Designing a minibinder for an RNA polymerase sigma factor

The target is an RNA polymerase sigma factor from Alphaproteobacteria, possibly a single domain of it: MSDDILGHIPALRAYSRALCRSVPDADDLVQETLLRAIENAHRYRPGTNMRAWLFTIMRNRFLTNCQKSARERTGAADCASRVPQVKAGQEWHMQASELQAALRRMPRHYREAIVLVGALGETYLDASRILDCDIGTIKSRVNRARTMLRKVLQPAF

The starting binder: PTLEEFRRILYIGLQNFDKYPDDEESDKDPEFQALMAFAEEIVHSDMAEVVVLLAKRNVRFYLAWKRAQ

In silico complex, binder last:
């Protein structure tokens, strides 16, 4: 059981980076998820999708942390942040960072959908269970996220 | 590959998303290995793991699309 859970750490790191603004917060979320999963290992049903079960734990933990952070700050409910300004010394990194910046600017619901389905390879059905919304909504969010990314990747005229 | 060529490959992969299976046979293609080495070289951020995973799947879709042409 524990070895099976630990084998999913790379996937958990990827999804945590899509949820959290900072690497330290994402790493903390992975650790919290692993602890929660081990504590509740008896609730996992063998033969089902363990990775999706872990993502559900992680997302629930993230949403709880988001609410705590909002209470500790004055009024911010959604953990959203301003789009960072590009500094002069970082312009040569923009080629690789355009896709990353598009993922960061994307509303979280679209980013979660494209990361789970498009990057991590979850089925639409399992993504709908993780995100607690119907399959049609997930398909629409994936399509919108794909459009946002394609616009960034189009060649300049 | 140039950055512009890589961007075009990802664009084609995103266009053909869901049309082709996630094909691990593509991983044996020397072009896949070169494109992924390039992706890992150019991605430097706190989202690098996500971007590399997204690139990997889109390179697979691109190679599957190319084989079907």
């Amino acid at each position: 059981m524990s070895d099976d859970i630990l084998g999913h750490i790379p996937a958990l790191r990827a999804y945590s980076r899509a949820l959290c603004r900072s690497v330290p917060d994402a790493d903390d979320l992975v650790q919290e998820t692993l602890l929660r999963a081990i504590e509740n290992a008896h609730r996992y049903r063998p033969g089902t999708n363990m990775r999706a079960w872990l993502f559900t734990i992680m997302r629930n933990r993230f949403l709880t942390n988001c609410q705590k952070s909002a209470r500790e700050r004055t009024g911010a409910a959604d953990c959203a942040s301003r789009v960072p300004q590009v500094k002069a010394g970082q312009e040569w990194h923009m080629q690789a960072s355009e896709l990353q910046a598009a993922l960061r600017r994307m509303p979280r619901h679209y980013r979660e959908a494209i990361v789970l389905v498009g990057a991590l390879g979850e089925t639409y059905l399992d993504a709908s269970r993780i995100l607690d919304c119907d399959i049609g909504t997930i398909k629409s969010r994936v399509n919108r996220a794909r459009t946002m990314l394609r616009k960034v990747l189009q060649p300049a005229f | 590959p140039t950055l512009e060529e890589f961007r075009r490959i990802l664009y084609i992969g995103l266009q053909n998303f869901d049309k082709y299976p996630d094909d691990e046979e593509s991983d044996k293609d020397p072009e896949f290995q070169a494109l992924m080495a390039f992706a890992e070289e150019i991605v430097h951020s706190d989202m690098a793991e996500v971007v590399v995973l997204l690139a990997k799947r889109n390179v697979r879709f691109y190679l599957a699309w190319k084989r079907a042409q």

All structures and effects on binding here are a computer model's presumably sensible estimates, and none has been measured.

1. The starting binder is our reference, and the first trial applies R7W+Q15Y+L54V+R57L. In the binder's first helix, R7 forms a salt bridge with target E98, and Q15 touches target R150. In its fourth, L54 and R57 rest on target A119, with R57 hydrogen bonding to the backbone of target G118. The variant comes out behind in the prediction. The binder shifts, W7 settles against target W92 and L99, and V54 hardly reaches the surface. Losing both arginines' polar contacts may contribute.

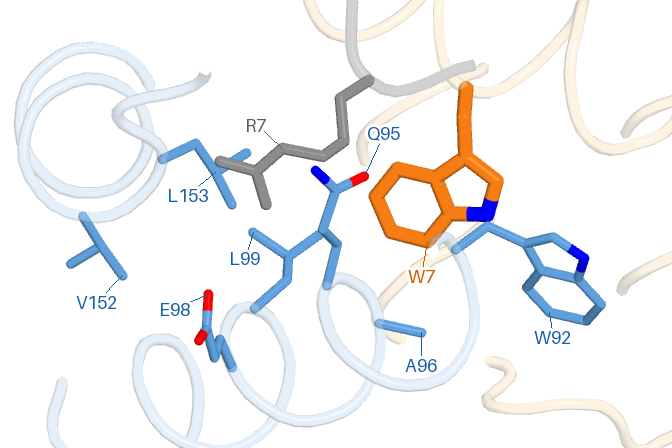
R7W near target W92, E98 and L153, with the old side chain gray, the new one orange and target residues blue. The close-ups each come from a single predicted structure, whose polar contacts are dashed; a bond that most other predictions lack is treated as absent in the text.

2. L53F+R57L changes two binder residues that lean on target A119. Predicted affinity falls sharply, and the model cannot place the binder reliably. Phenylalanine may be too bulky here, and leucine cannot make arginine's side-chain hydrogen bond, so either mutation could be responsible.

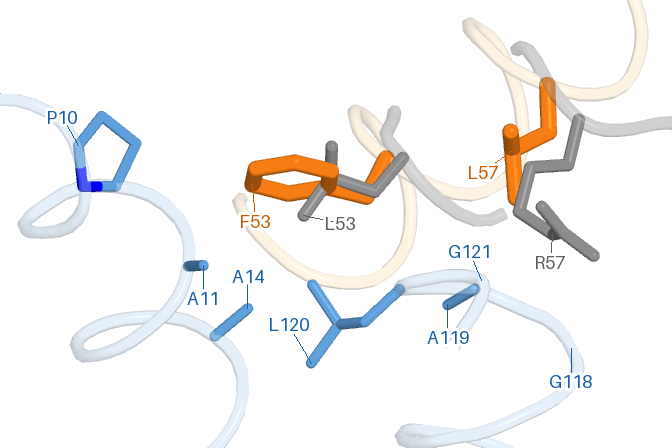
L53F+R57L beside target G118, A119, L120 and G121.

3. Next comes L3P+L14I+F17M+E49D. Binder L3 touches target Q95, L14 and F17 both meet target R146, and E49 pairs with target R13. The prediction is essentially level, so the reference stays. I14 keeps its backbone hydrogen bond to R146 and D49 keeps the salt bridge, though M17 covers less of the target. Similar chemistry at these positions probably softens the change.

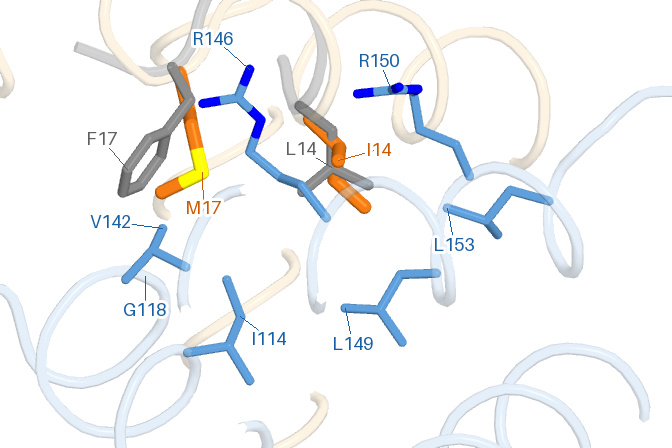
L14I+F17M near target R146, L149 and R150.

4. In F17Q+V43M+S45H+L53V, the original F17 covers target V117, G118, V142 and R146. Binder V43 grazes target Q100, S45 hydrogen bonds to it, and L53 meets target A119. The result is inferior by the score. Q17 retains only R146 and H45 loses the hydrogen bond, while V53 still reaches A119. The loss cannot be assigned to one mutation.

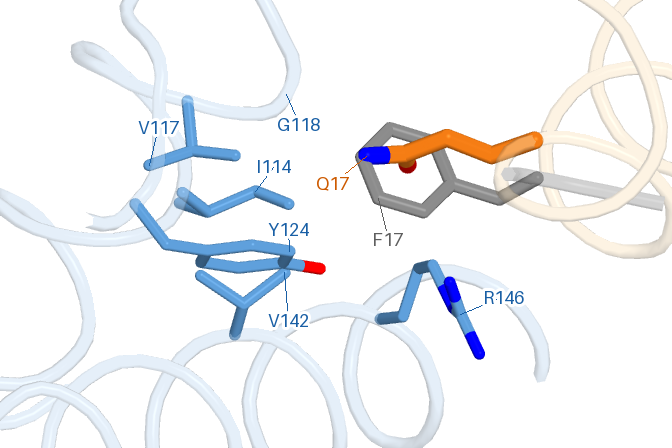
F17Q among target V117, G118, V142 and R146.

5. L3G+Y11D+E49W+L53W replaces binder Y11, which lies along target R150, L153 and Q154, plus the residues facing target Q95, R13 and A119. This design comes out far behind in the prediction, with no dependable binding arrangement. Removing the tyrosine ring and a salt bridge while adding two large tryptophans plausibly disrupts both contact helices.

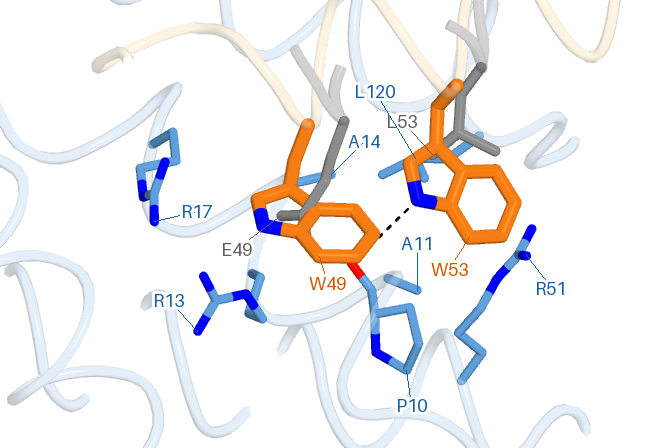
E49W+L53W near target R13, A14, R17 and L120.

6. R7D+F17L+M47F+L53K alters the binder's contacts with target E98, V117 and A119, along with loop residue M47, which nestles against target L103 and R104. Predicted affinity falls steeply, and the binder's position becomes uncertain. Charge may matter: D7 could repel target E98, and K53 brings a charge to a nonpolar contact.

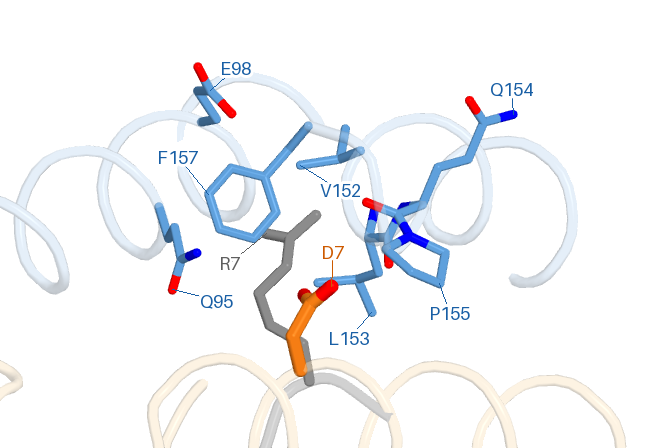
R7D near target Q95, E98, V152 and L153.

7. This trial makes I42E+S45Y+V51S+R57Q. Binder I42 touches target A96, S45 and V51 meet target Q100, and R57 bonds to the target backbone. The variant is inferior by the score. S51 gains a hydrogen bond to Q100, but Y45 and Q57 lose theirs, and E42 has little contact. The new bond apparently cannot offset what is given up.

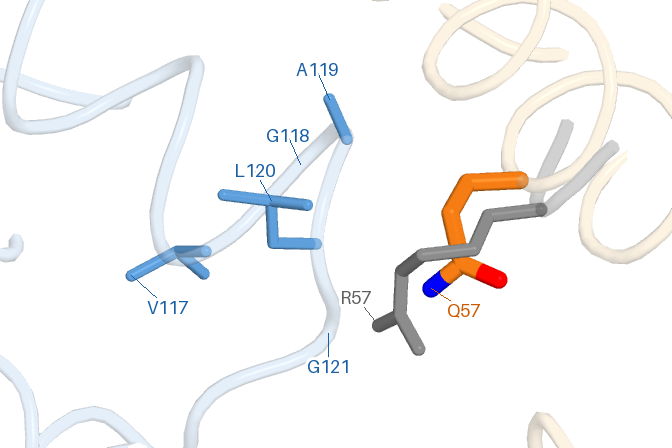
R57Q beside target G118, A119 and G121.

8. E4D+F17E+S45M+R57E changes binder E4, which has no lasting contact, and the residues meeting target V117, Q100 and G118. It comes out far behind in the prediction, and no trustworthy complex emerges. Glutamate probably suits neither the greasy patch around binder position 17 nor the backbone oxygen facing position 57.

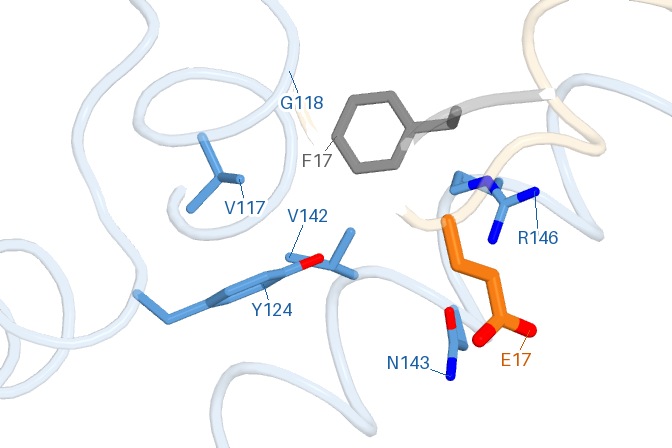
F17E overlaid on the reference pose, near target V117, V142 and R146.

9. With R7L+Q15E+D46Q+R57V, the binder's arginines at 7 and 57 change again, as does Q15 beside target R150. Loop residue D46 ordinarily pairs with target R104. Predicted affinity falls a long way, leaving no clear placement to inspect. The likely cost is losing the salt bridges at 7 and 46 together with the hydrogen bond from 57.

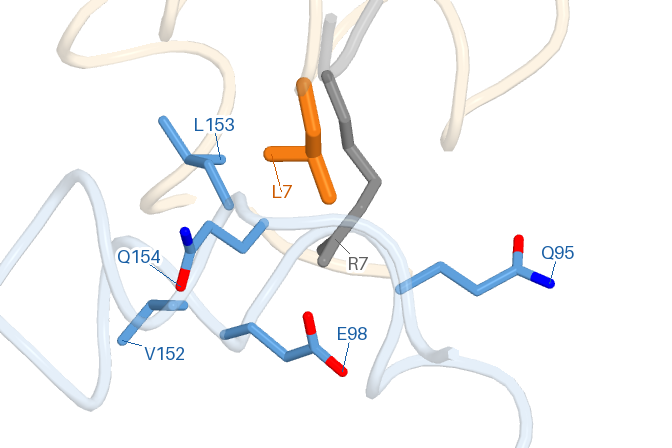
R7L overlaid on the reference pose, near target E98, V152 and L153.

10. L14A+L53F shrinks the binder leucine against target L149 and R150 and enlarges the one against target A119. The pair is greatly inferior by the score, and the model finds no convincing fit. Both trials containing L53F have now fared badly, which suggests crowding, although neither tests it alone.

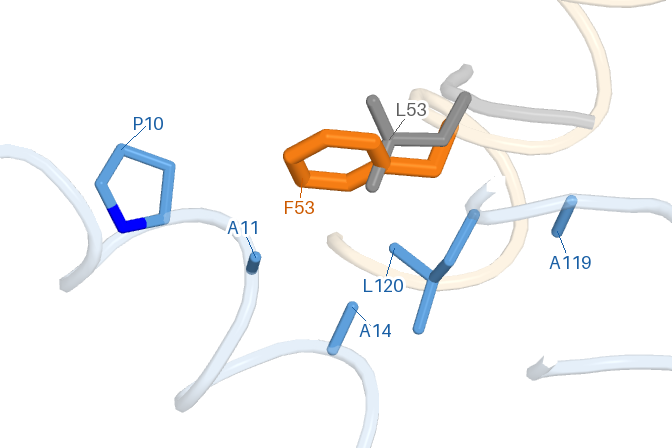
L53F near target P10, A14, A119 and L120.

11. In L3E+I9V+Q15D+V51I, binder L3, Q15 and V51 start against target Q95, R150 and Q100 respectively, while I9 has no regular partner. Predicted affinity holds about steady, and the reference is kept. D15 forms a salt bridge with R150 and I51 reaches target L99. Losses elsewhere, including binder Y11's hydrogen bond to R150, may cancel those gains.

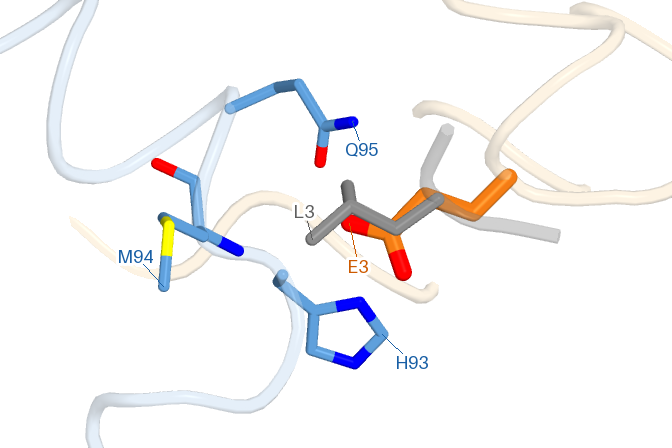
L3E beside target H93, M94 and Q95.

12. L3Y+L14S replaces one binder leucine touching target Q95 and another touching target L149 and R150. The variant roughly ties by the score and is not carried forward. Y3 hydrogen bonds to Q95 and meets target W92, while S14 hydrogen bonds to R150. These contacts may compensate for the nonpolar surface lost at position 14.

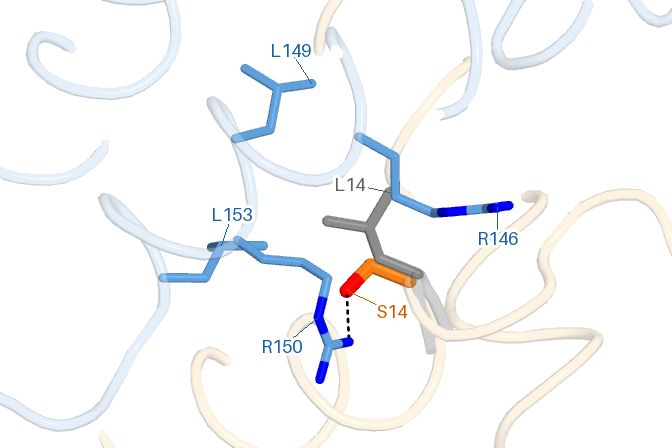
L14S near target R146, L149, R150 and L153.

13. Y11E+Q15W+F17R+V50Y changes three binder residues along target R146 and R150, plus V50, which sits between target A14 and V115. The design comes out far behind in the prediction, and its docking is unresolved. Tyrosine may overfill the valine's space, and the binder's new arginine could repel target R146.

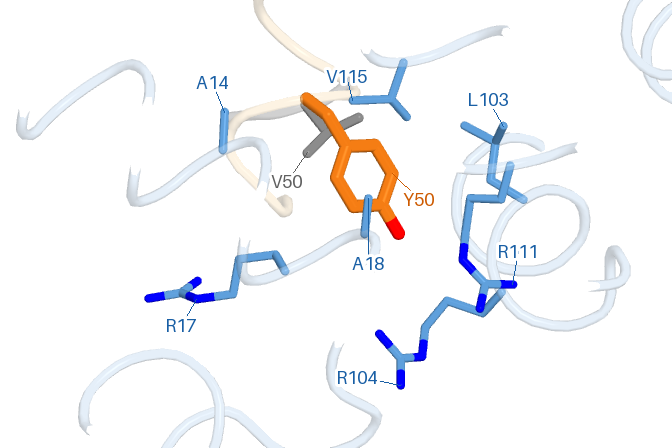
V50Y among target A14, R17, L103 and V115.

14. Q15D+I42Q+V50F+R57V alters the binder residues facing target R150, A96, V115 and G118 respectively. Predicted affinity falls heavily, without a credible bound structure. An aromatic ring at binder position 50 is again a suspect, though the loss of R57 could matter as much.

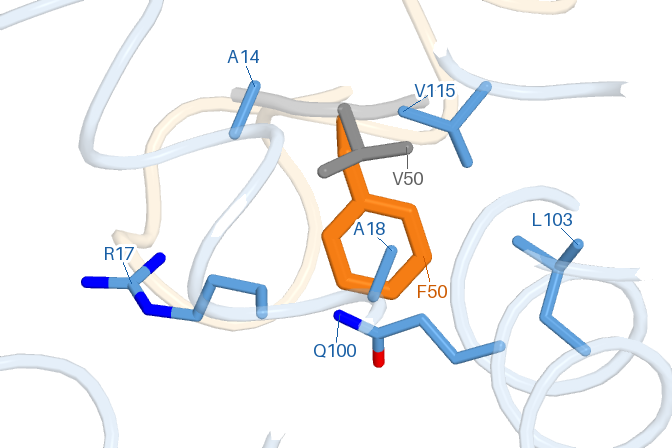
V50F among target A14, A18, L103 and V115.

15. S45E+E49F replaces the binder's hydrogen bond partner for target Q100 and its salt bridge partner for target R13. The result is inferior by the score, and the pose is too uncertain to read. Phenylalanine cannot preserve the charge pairing as aspartate does in trial 3, which may explain part of the decline.

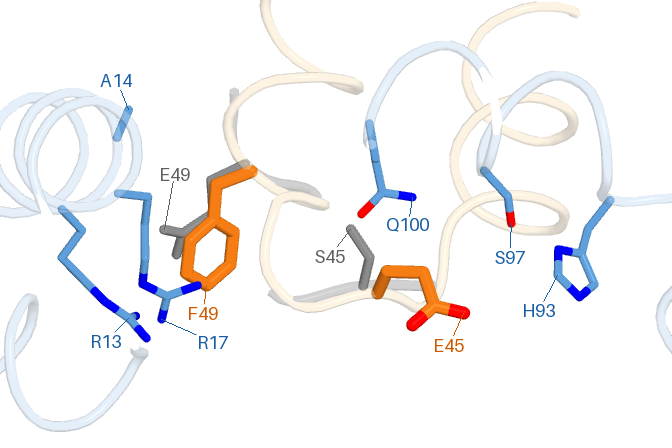
S45E+E49F near target R13, R17 and Q100.

16. Q15D+S45G changes the binder glutamine against target R150 and the loop serine bonded to target Q100. It comes out ahead in the prediction and becomes the reference. D15 forms a salt bridge with R150, binder D18 gains one with target R146, and the backbone of binder H44 now bonds to Q100. Both bridges also appear in trial 11 without a net gain, so glycine may help by letting the loop adjust, though it is not tested alone.

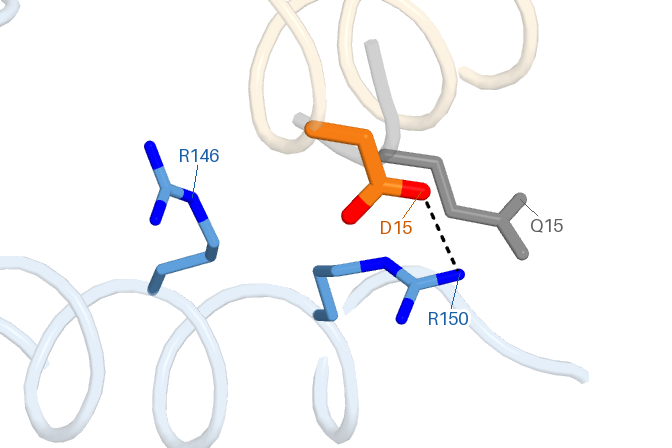
Q15D beside target R146 and R150.

17. R7K+D15Q+F17A+V51I is built on the new reference. There, binder R7 touches target Q95 and L153, D15 pairs with target R150, F17 covers the patch around target V117, and V51 meets target L99 and Q100. Predicted affinity rises sharply, and all four mutations are kept. I51 extends to target L103, K7 stays against Q95 and L153, and A17 touches target R146, while Q15 gives up the salt bridge. Binder L54 now reaches target I114, previously touched by F17. A smaller residue at 17 and a larger one at 51 may seat the fourth helix better, but the contacts do not fully explain so large a gain.

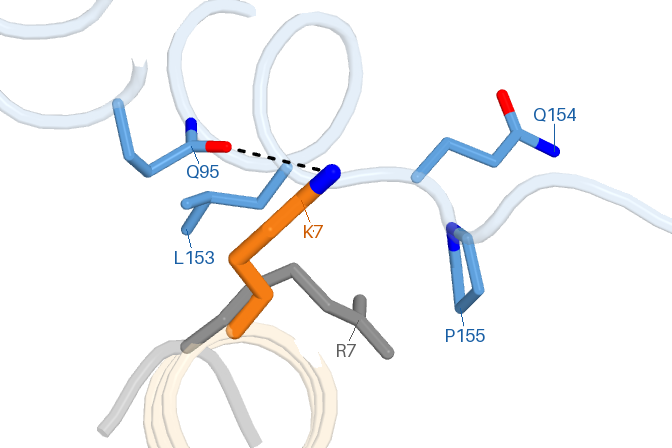
R7K near target Q95, L153 and Q154.

The best design comes from trial 17 and is far ahead of the start in the prediction. It carries R7K+F17A+S45G+V51I: PTLEEFKRILYIGLQNADKYPDDEESDKDPEFQALMAFAEEIVHGDMAEVIVLLAKRNVRFYLAWKRAQ

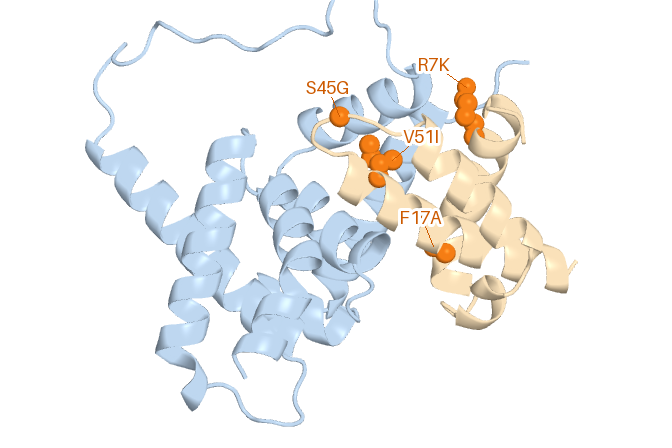
The final complex, with the target pale blue, the binder pale orange and side chains that differ from the start as orange spheres.

Against this target, the predictions favor medium-sized nonpolar side chains along the binder's fourth helix. V50 fits against target A14 and V115, I51 against target L99 and L103, and L53 and L54 around target A119. Charged residues flank them: an acid at 49 for target R13, and arginine at 57 for the target backbone around V117 and G118. In the preceding loop, binder D46 and M47 make backbone hydrogen bonds to target Q100, and both improved designs have glycine at 45.

On the binder's first helix, the predictions favor a positive residue at 7, Y11 and L14 along target R150, and D18 against target Y124 and R146. Alanine suffices at 17 despite phenylalanine's broader contact, and positions 3, 14 and 15 accept some variety.

The predictions argue against aromatic rings at binder positions 49, 50 and 53, acids at 11, larger residues at 45, and replacing R57. Every trial combines mutations, so these preferences are inferred from patterns across the variants.